An arginine projects from a loop of the target, a YCII-related domain-containing protein from Pseudomonadota, and meets acidic side chains from separate helices of a 79-residue minibinder. All structures and binding effects described here come from computation, and none has been measured.

Target sequence: MFLVDMNFVDLEKITPELTEQHKCYLAKQYEANTLMFGGRKVPRTGGILISMHDNEQQIKEVLASDPFVQSGAVTYTITEFVPVMASRDYAHLLA

Starting binder: SFEDFFDSLSPEEREEVKEEVLELAEEIAREDPNPLARRVAKMHIEYYKRPEAYDEMTKIFVDQVEVIKYEEKQKALNN

A model of the two together, with the target as the first chain:
Amino acid sequence: MFLVDMNFVDLEKITPELTEQHKCYLAKQYEANTLMFGGRKVPRTGGILISMHDNEQQIKEVLASDPFVQSGAVTYTITEFVPVMASRDYAHLLA
Amino acid sequence: SFEDFFDSLSPEEREEVKEEVLELAEEIAREDPNPLARRVAKMHIEYYKRPEAYDEMTKIFVDQVEVIKYEEKQKALNN
């Protein structure tokens, strides 16, 4: 499982048009199950995405299609982790 | 969040809020000491003056100002 930590690095690029393109991109990824879930940080300095991809290269290829990444409006880091414990409602996510 | 607040408004209330945010953007563009805040405010003003100005730009601008002011506070704490 991968945690993607996105941060805004060029706010002047965050236009209504680019934001709509980004939202459309995310919607397609959630629909296709290439991203599992995500949200905005508090404070809203960026977002977090969760992915079930097998390796880091797969998630990098997905992120390369993100209009925010392509434009340079955001940067990101990736952390791989193995879910080892979960509450009853989320136990199905464990390997 | 401001987005949830804004989306809950009637169309008439949204127009009033957009005018208030425009006034804020004009003040920031003229007077804010942070050059990034001034540039972002000028960008918002250009979108608002267009016939096809979007509710989305109002929400984007409010979020951008929050990020800029948050980052200013973090730099001040680290200095």

That arginine is target Arg44, paired with binder Glu3 and Asp63. Binder helix 3 lies against target Glu12 and Pro16, while helix 4 spans target Pro16, Leu11 and the loop from Pro43 to Thr45. Each mutant is made from the reference, the best design so far, and compared with it. All changes are in the binder.

## Mutant 1

Leu36 to Glu and Met57 to Ala replace side chains that rest on target Glu12 and Pro16, respectively. The mutant is inferior by the score. No reliable pose emerges, but a carboxylate beside Glu12 may be repelled, and alanine probably covers less of the proline ring.

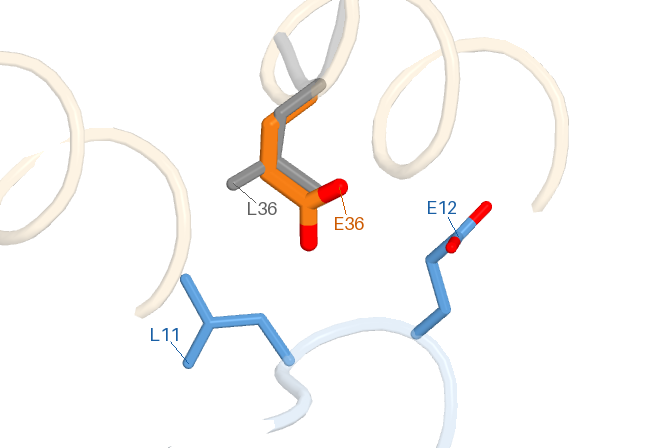
Leu36 to Glu is overlaid on the earlier pose near target Leu11 and Glu12, with the old side chain gray, the new one orange and target residues blue. Only one of the repeated predictions is pictured each time, with dashes for its possible hydrogen bonds; a bond that most other predictions lack is treated as absent in the text.

## Mutant 2

Leu36 to Tyr alters the same contact with target Glu12, and Val67 to Gln alters one with target Leu11. The modelled interface deteriorates, leaving the binder's placement uncertain. Tyrosine may be too bulky, or a polar amide may be a poor partner for leucine.

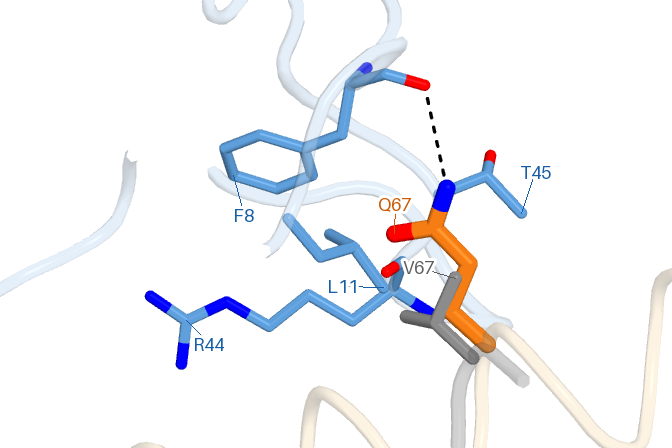
Val67 to Gln is shown with target Phe8, Leu11, Arg44 and Thr45.

## Mutant 3

Tyr47 to Ala removes a ring that lies on target Pro16 and a hydrogen bond to target Glu17. Ile60 to Val shortens a side chain touching target Pro16 and Thr19. The pair is predicted to destabilize the complex. New contacts cannot be assigned, though both changes plausibly thin the nonpolar cover around Pro16.

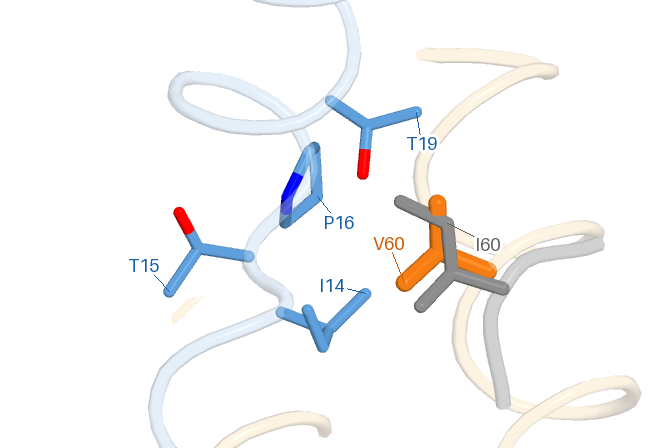
Ile60 to Val appears beside target Ile14, Thr15, Pro16 and Thr19.

## Mutant 4

Ile60 to Asp acts at the contact with target Pro16 and Thr19, and Val67 to Trp at the contact with target Leu11. By the score the result is inferior, so the starting design remains the reference. There is no dependable pose; burying a charge and fitting an indole into valine's space are both possible costs.

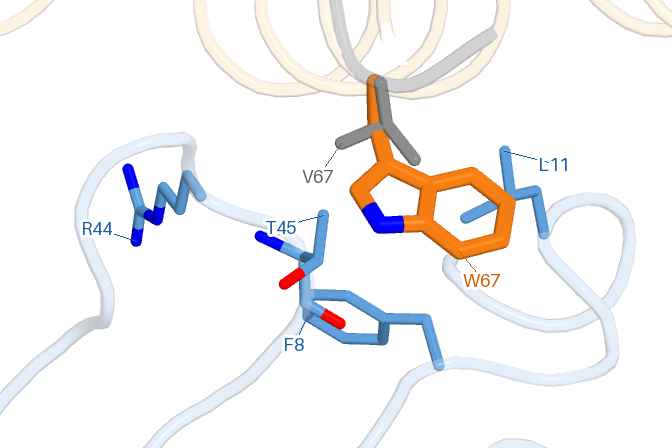
Val67 to Trp is superimposed on the earlier pose among target Phe8, Leu11, Arg44 and Thr45.

## Mutant 5

Met43 to Arg replaces a side chain leaning on target Glu12, while Glu56 to Gly removes a salt bridge to target Lys23. The modelled interface improves, and this mutant becomes the reference.

Arg43 donates hydrogen bonds to the target backbone at Leu11, Glu12 and Ile14, and Gly56 just grazes Pro16. Binder Ile60 shifts from target Thr19 to Thr15. Binder Gln64 gains packing against target Leu11 but loses its backbone bond to Ile14, and binder Val67 leaves Leu11. A guanidinium group suits exposed carbonyl oxygens, which may explain the gain, although its effect is not separated from that of Gly56.

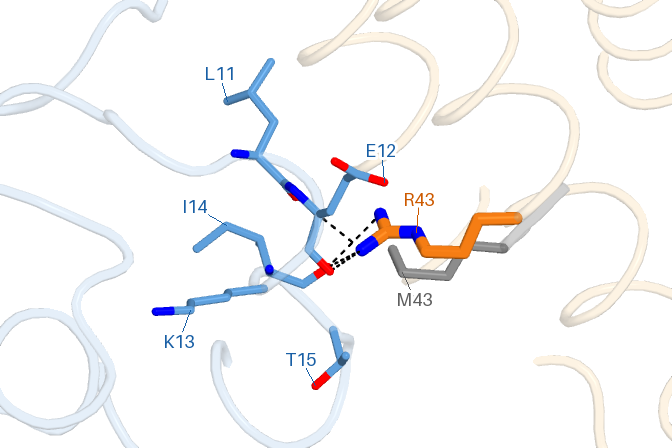
Met43 to Arg is shown along target Leu11 through Thr15.

## Mutant 6

Met57 to Arg and Ile68 to Trp exchange residues in contact with target Pro16 and Leu11, respectively. Together they are predicted to destabilize the complex greatly. With no trustworthy pose, the reasons are inferred: charge may be unwelcome beside the proline, and tryptophan may crowd the leucine.

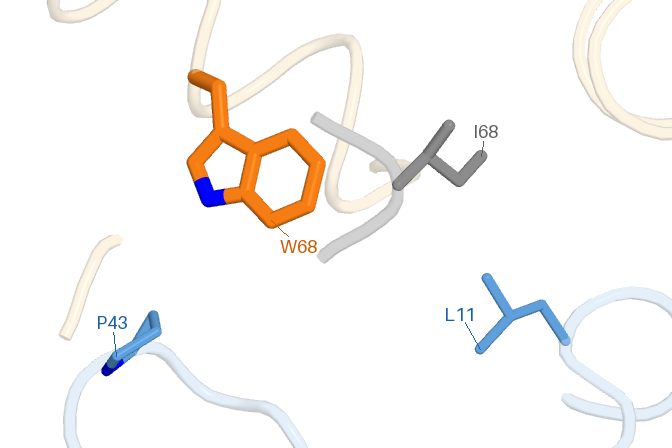
Ile68 to Trp is laid onto the earlier pose near target Leu11 and Pro43.

## Mutant 7

Leu36 to Gly removes the side chain next to target Glu12. Gln64 to Tyr replaces a residue that both touches target Leu11 and hydrogen bonds to its backbone. This mutant is far inferior by the score and cannot be placed with confidence. Glycine may loosen helix 3, and a rigid phenol is unlikely to reproduce the amide's bonding geometry.

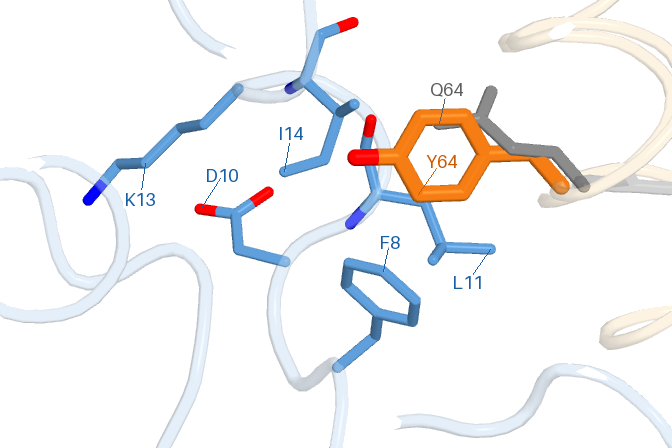
Gln64 to Tyr is overlaid on the earlier pose with target Phe8, Asp10, Leu11, Lys13 and Ile14.

## Mutant 8

The changes are Arg39 to Leu and Asp63 to Leu. Arg39 lies against target Glu12 and Asp63 against target Arg44, each forming a salt bridge. The modelled interface deteriorates sharply. No clear arrangement results, but leucine cannot pair with either charge, so lost electrostatic complementarity is a likely cause.

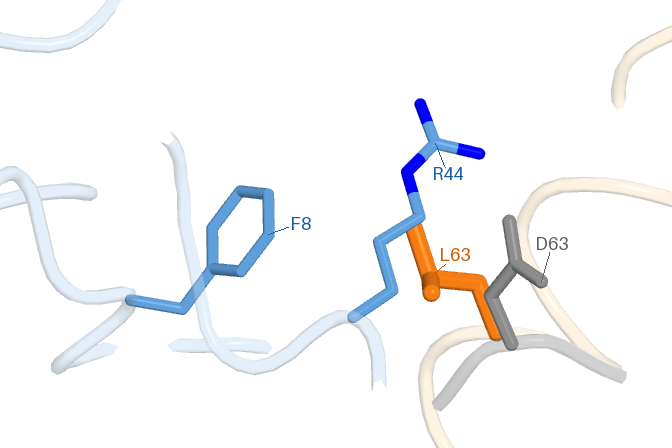
Asp63 to Leu is placed on the earlier pose beside target Phe8 and Arg44.

## Mutant 9

Tyr54 to Phe takes the hydroxyl from a residue that touches target Pro16 in the reference. Tyr70 to Ile replaces a ring resting on target Pro43 and Thr45. A large destabilization of the complex is predicted, without a reliable pose. Either the hydroxyl or the ring could matter, and this pair alone cannot distinguish them.

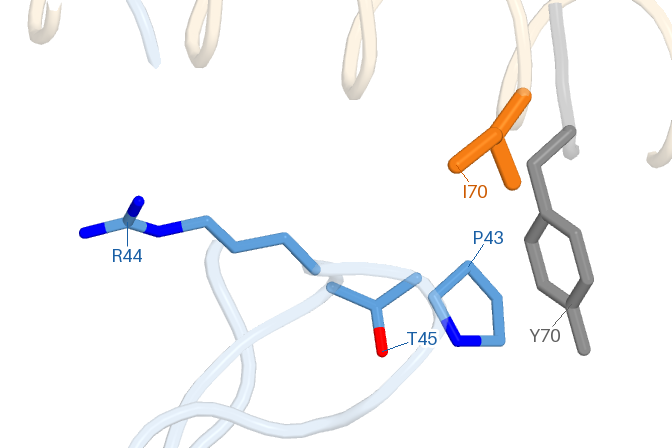
Tyr70 to Ile appears with target Pro43, Arg44 and Thr45.

## Mutant 10

Glu3 to Gln neutralizes the salt-bridge partner of target Lys23, Arg40 and Arg44, and Tyr54 to Met swaps the ring at target Pro16 for a flexible chain. The mutant is far inferior by the score, and its contacts are unresolved. A neutral amide probably serves that basic cluster poorly, though Met54 may contribute.

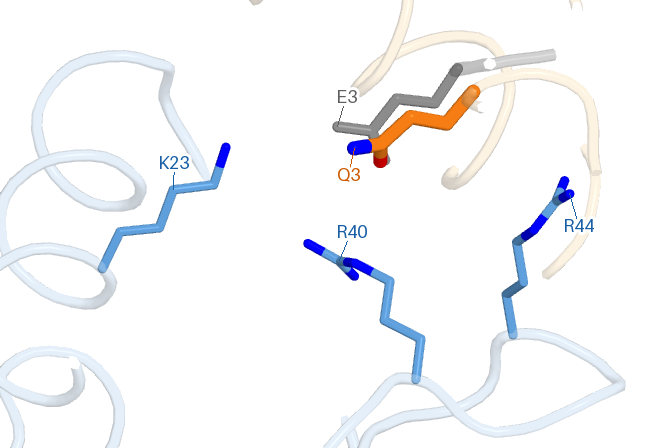
Glu3 to Gln is shown with target Lys23, Arg40 and Arg44.

## Mutant 11

Leu36 to His revisits the contact with target Glu12, alongside Val67 to Gln, where valine now touches target Arg44. The modelled interface deteriorates severely and has no settled geometry. As in mutant 2, both positions lose aliphatic side chains, suggesting that at least one favors that chemistry.

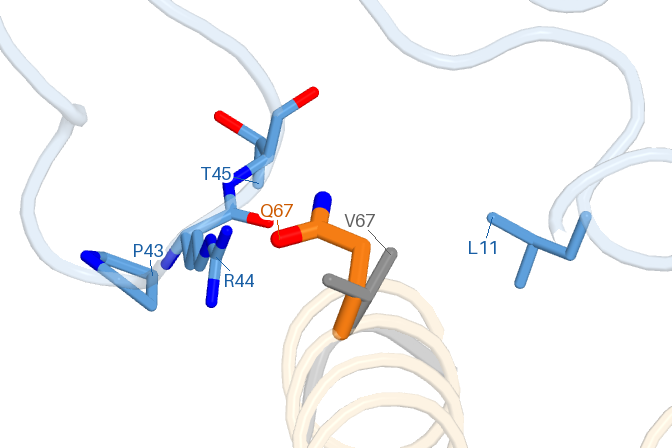
Val67 to Gln is superimposed on the earlier pose with target Leu11, Pro43, Arg44 and Thr45.

## Mutant 12

Tyr54 to Gln and Tyr70 to Ile replace the ring on target Pro16 and the ring on target Pro43 and Thr45. The mutant is about level by the score, and the reference is kept.

Gln54 has no lasting target contact, and Ile70 retains only Pro43. Meanwhile binder Tyr47 reaches target Thr15, and binder Arg50 forms a salt bridge with target Glu17, perhaps compensating. Ile70 is therefore tolerable in this setting and cannot alone explain mutant 9. The contacts do not reveal why Phe54 fares so much worse than Gln54.

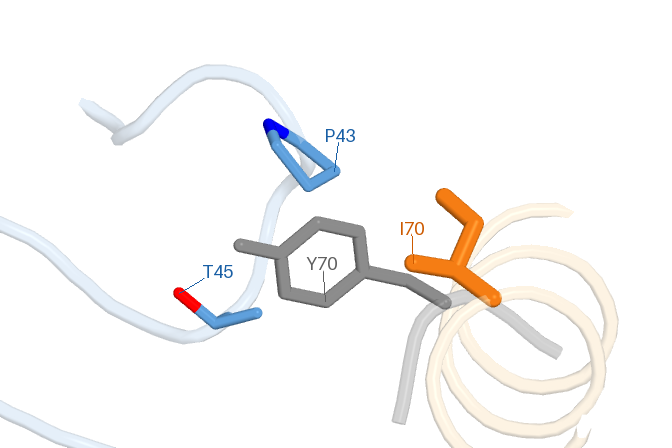
Tyr70 to Ile is drawn next to target Pro43 and Thr45.

## Mutant 13

Lys49 to Gly in helix 3 and Glu71 to Tyr in helix 4 alter residues with no consistent target contact. The mutant is superior by the score, and both changes carry forward.

Tyr71 settles against target Thr45, Gly49 still makes no regular contact, and binder Asp63 loses its packing against target Arg44. The added ring plausibly extends the interface along the loop, although an indirect effect of Gly49 remains possible.

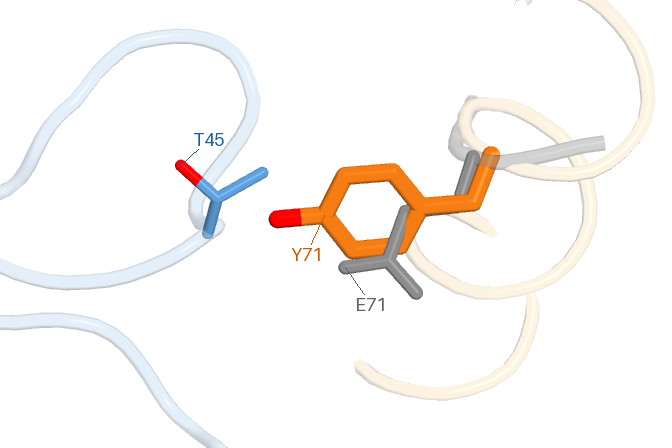
Glu71 to Tyr is shown with target Thr45.

## Mutant 14

Arg43 to Gln shortens a residue that touches target Glu12 and bonds to the backbone of Glu12 and Ile14. Tyr71 to Arg replaces the ring on target Thr45. These changes are predicted to destabilize the complex strongly, and the pose is uncertain. Glutamine may lack the reach and charge for those carbonyls, while Arg71 may be repelled by target Arg44.

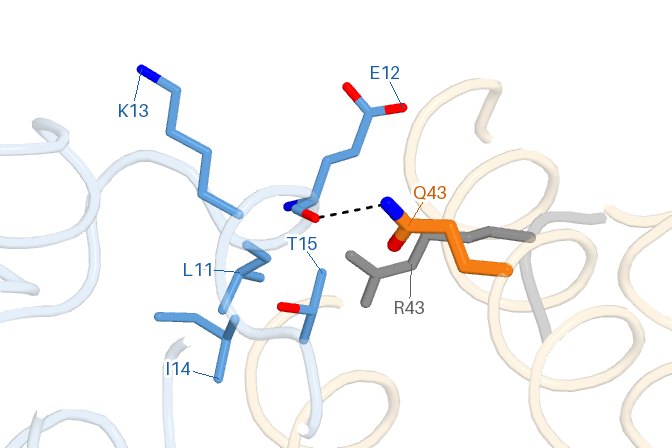
Arg43 to Gln appears along target Leu11 through Thr15.

## Mutant 15

Arg43 to Val removes the group bonded to the backbone of target Glu12 and Ile14, and Tyr47 to Leu alters a contact with target Pro16. The modelled interface deteriorates greatly, with no credible placement. Valine's side chain cannot donate hydrogen bonds, and leucine may fit proline less well than an aromatic face does.

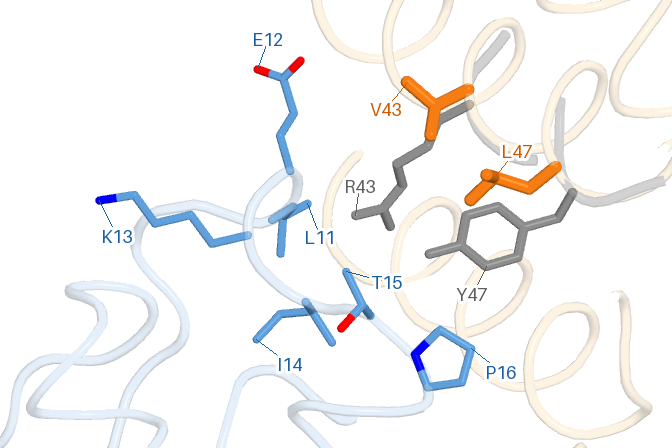
Arg43 to Val and Tyr47 to Leu are overlaid on the earlier pose with target Leu11 through Pro16.

## Mutant 16

Glu27 to Arg in helix 2 and Tyr48 to Arg in helix 3 involve residues that do not steadily touch the target. The pair is predicted to stabilize the complex, and the mutant becomes the reference.

Neither arginine makes a persistent target contact, though binder Ala53 now meets target Pro16. The contacts leave the gain largely unexplained; altered overall charge or a small helix adjustment is possible.

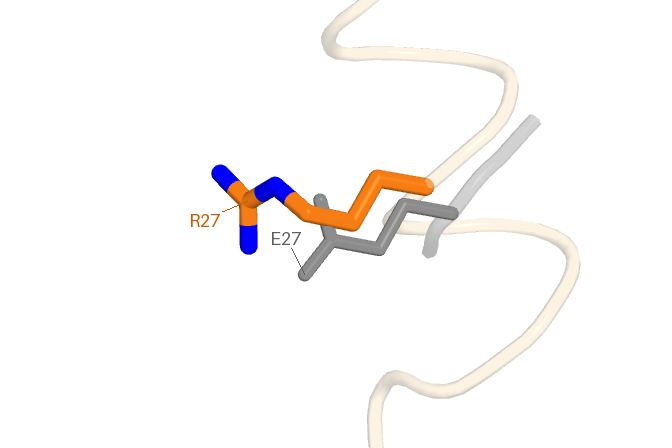
Glu27 to Arg is shown with no target residue near enough to draw.

## The resulting design

Mutant 16 is the best overall, far superior to the start by the score and with a confidently predicted interface. It carries Glu27 to Arg, Met43 to Arg, Tyr48 to Arg, Lys49 to Gly, Glu56 to Gly and Glu71 to Tyr.

Final binder: SFEDFFDSLSPEEREEVKEEVLELAERIAREDPNPLARRVAKRHIEYRGRPEAYDGMTKIFVDQVEVIKYYEKQKALNN

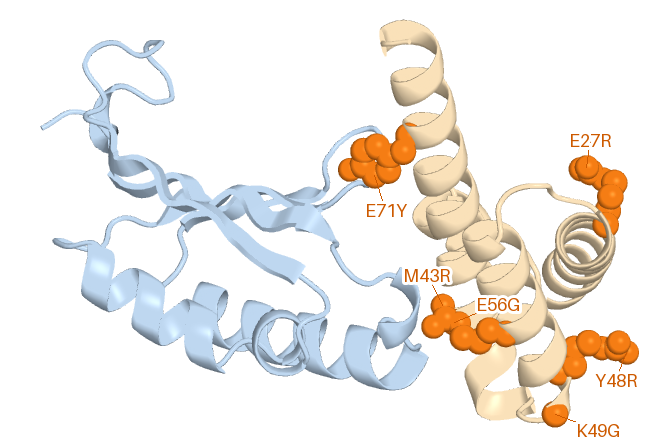
The whole final complex shows the target in pale blue and the binder in pale orange, with side chains that differ from the start as orange spheres.

## What the predictions favor

Because the changes come in pairs, preferences at single positions are inferences. The predictions favor acidic side chains facing the target's basic patch: binder Glu3 pairs with Lys23, Arg40 and Arg44, binder Asp4 with Arg40, and binder Asp63 with Arg44. Around target Glu12 they favor positive charge and hydrogen-bond donors. Binder Arg39 pairs with its carboxylate, Arg43 bonds to the target backbone at Glu12 and Ile14, and Gln64 does so at Leu11.

Nonpolar packing completes the modelled interface. Binder Tyr47, Ala53, Met57 and Ile60 surround target Pro16, binder Leu36 lies along target Glu12, and binder Ile68 covers target Leu11. The target loop from Pro43 to Thr45 takes compact Val67 and aromatic Tyr70 and Tyr71, although isoleucine at binder position 70 is tolerated alongside Gln54.

The predictions argue against neutralizing binder positions 3, 39 and 63, shortening Arg43, or replacing Leu36. They also disfavor shrinking or charging Met57 and Ile60, removing the ring of Tyr47, making position 67 polar, and putting bulky aromatics at positions 64, 67 and 68.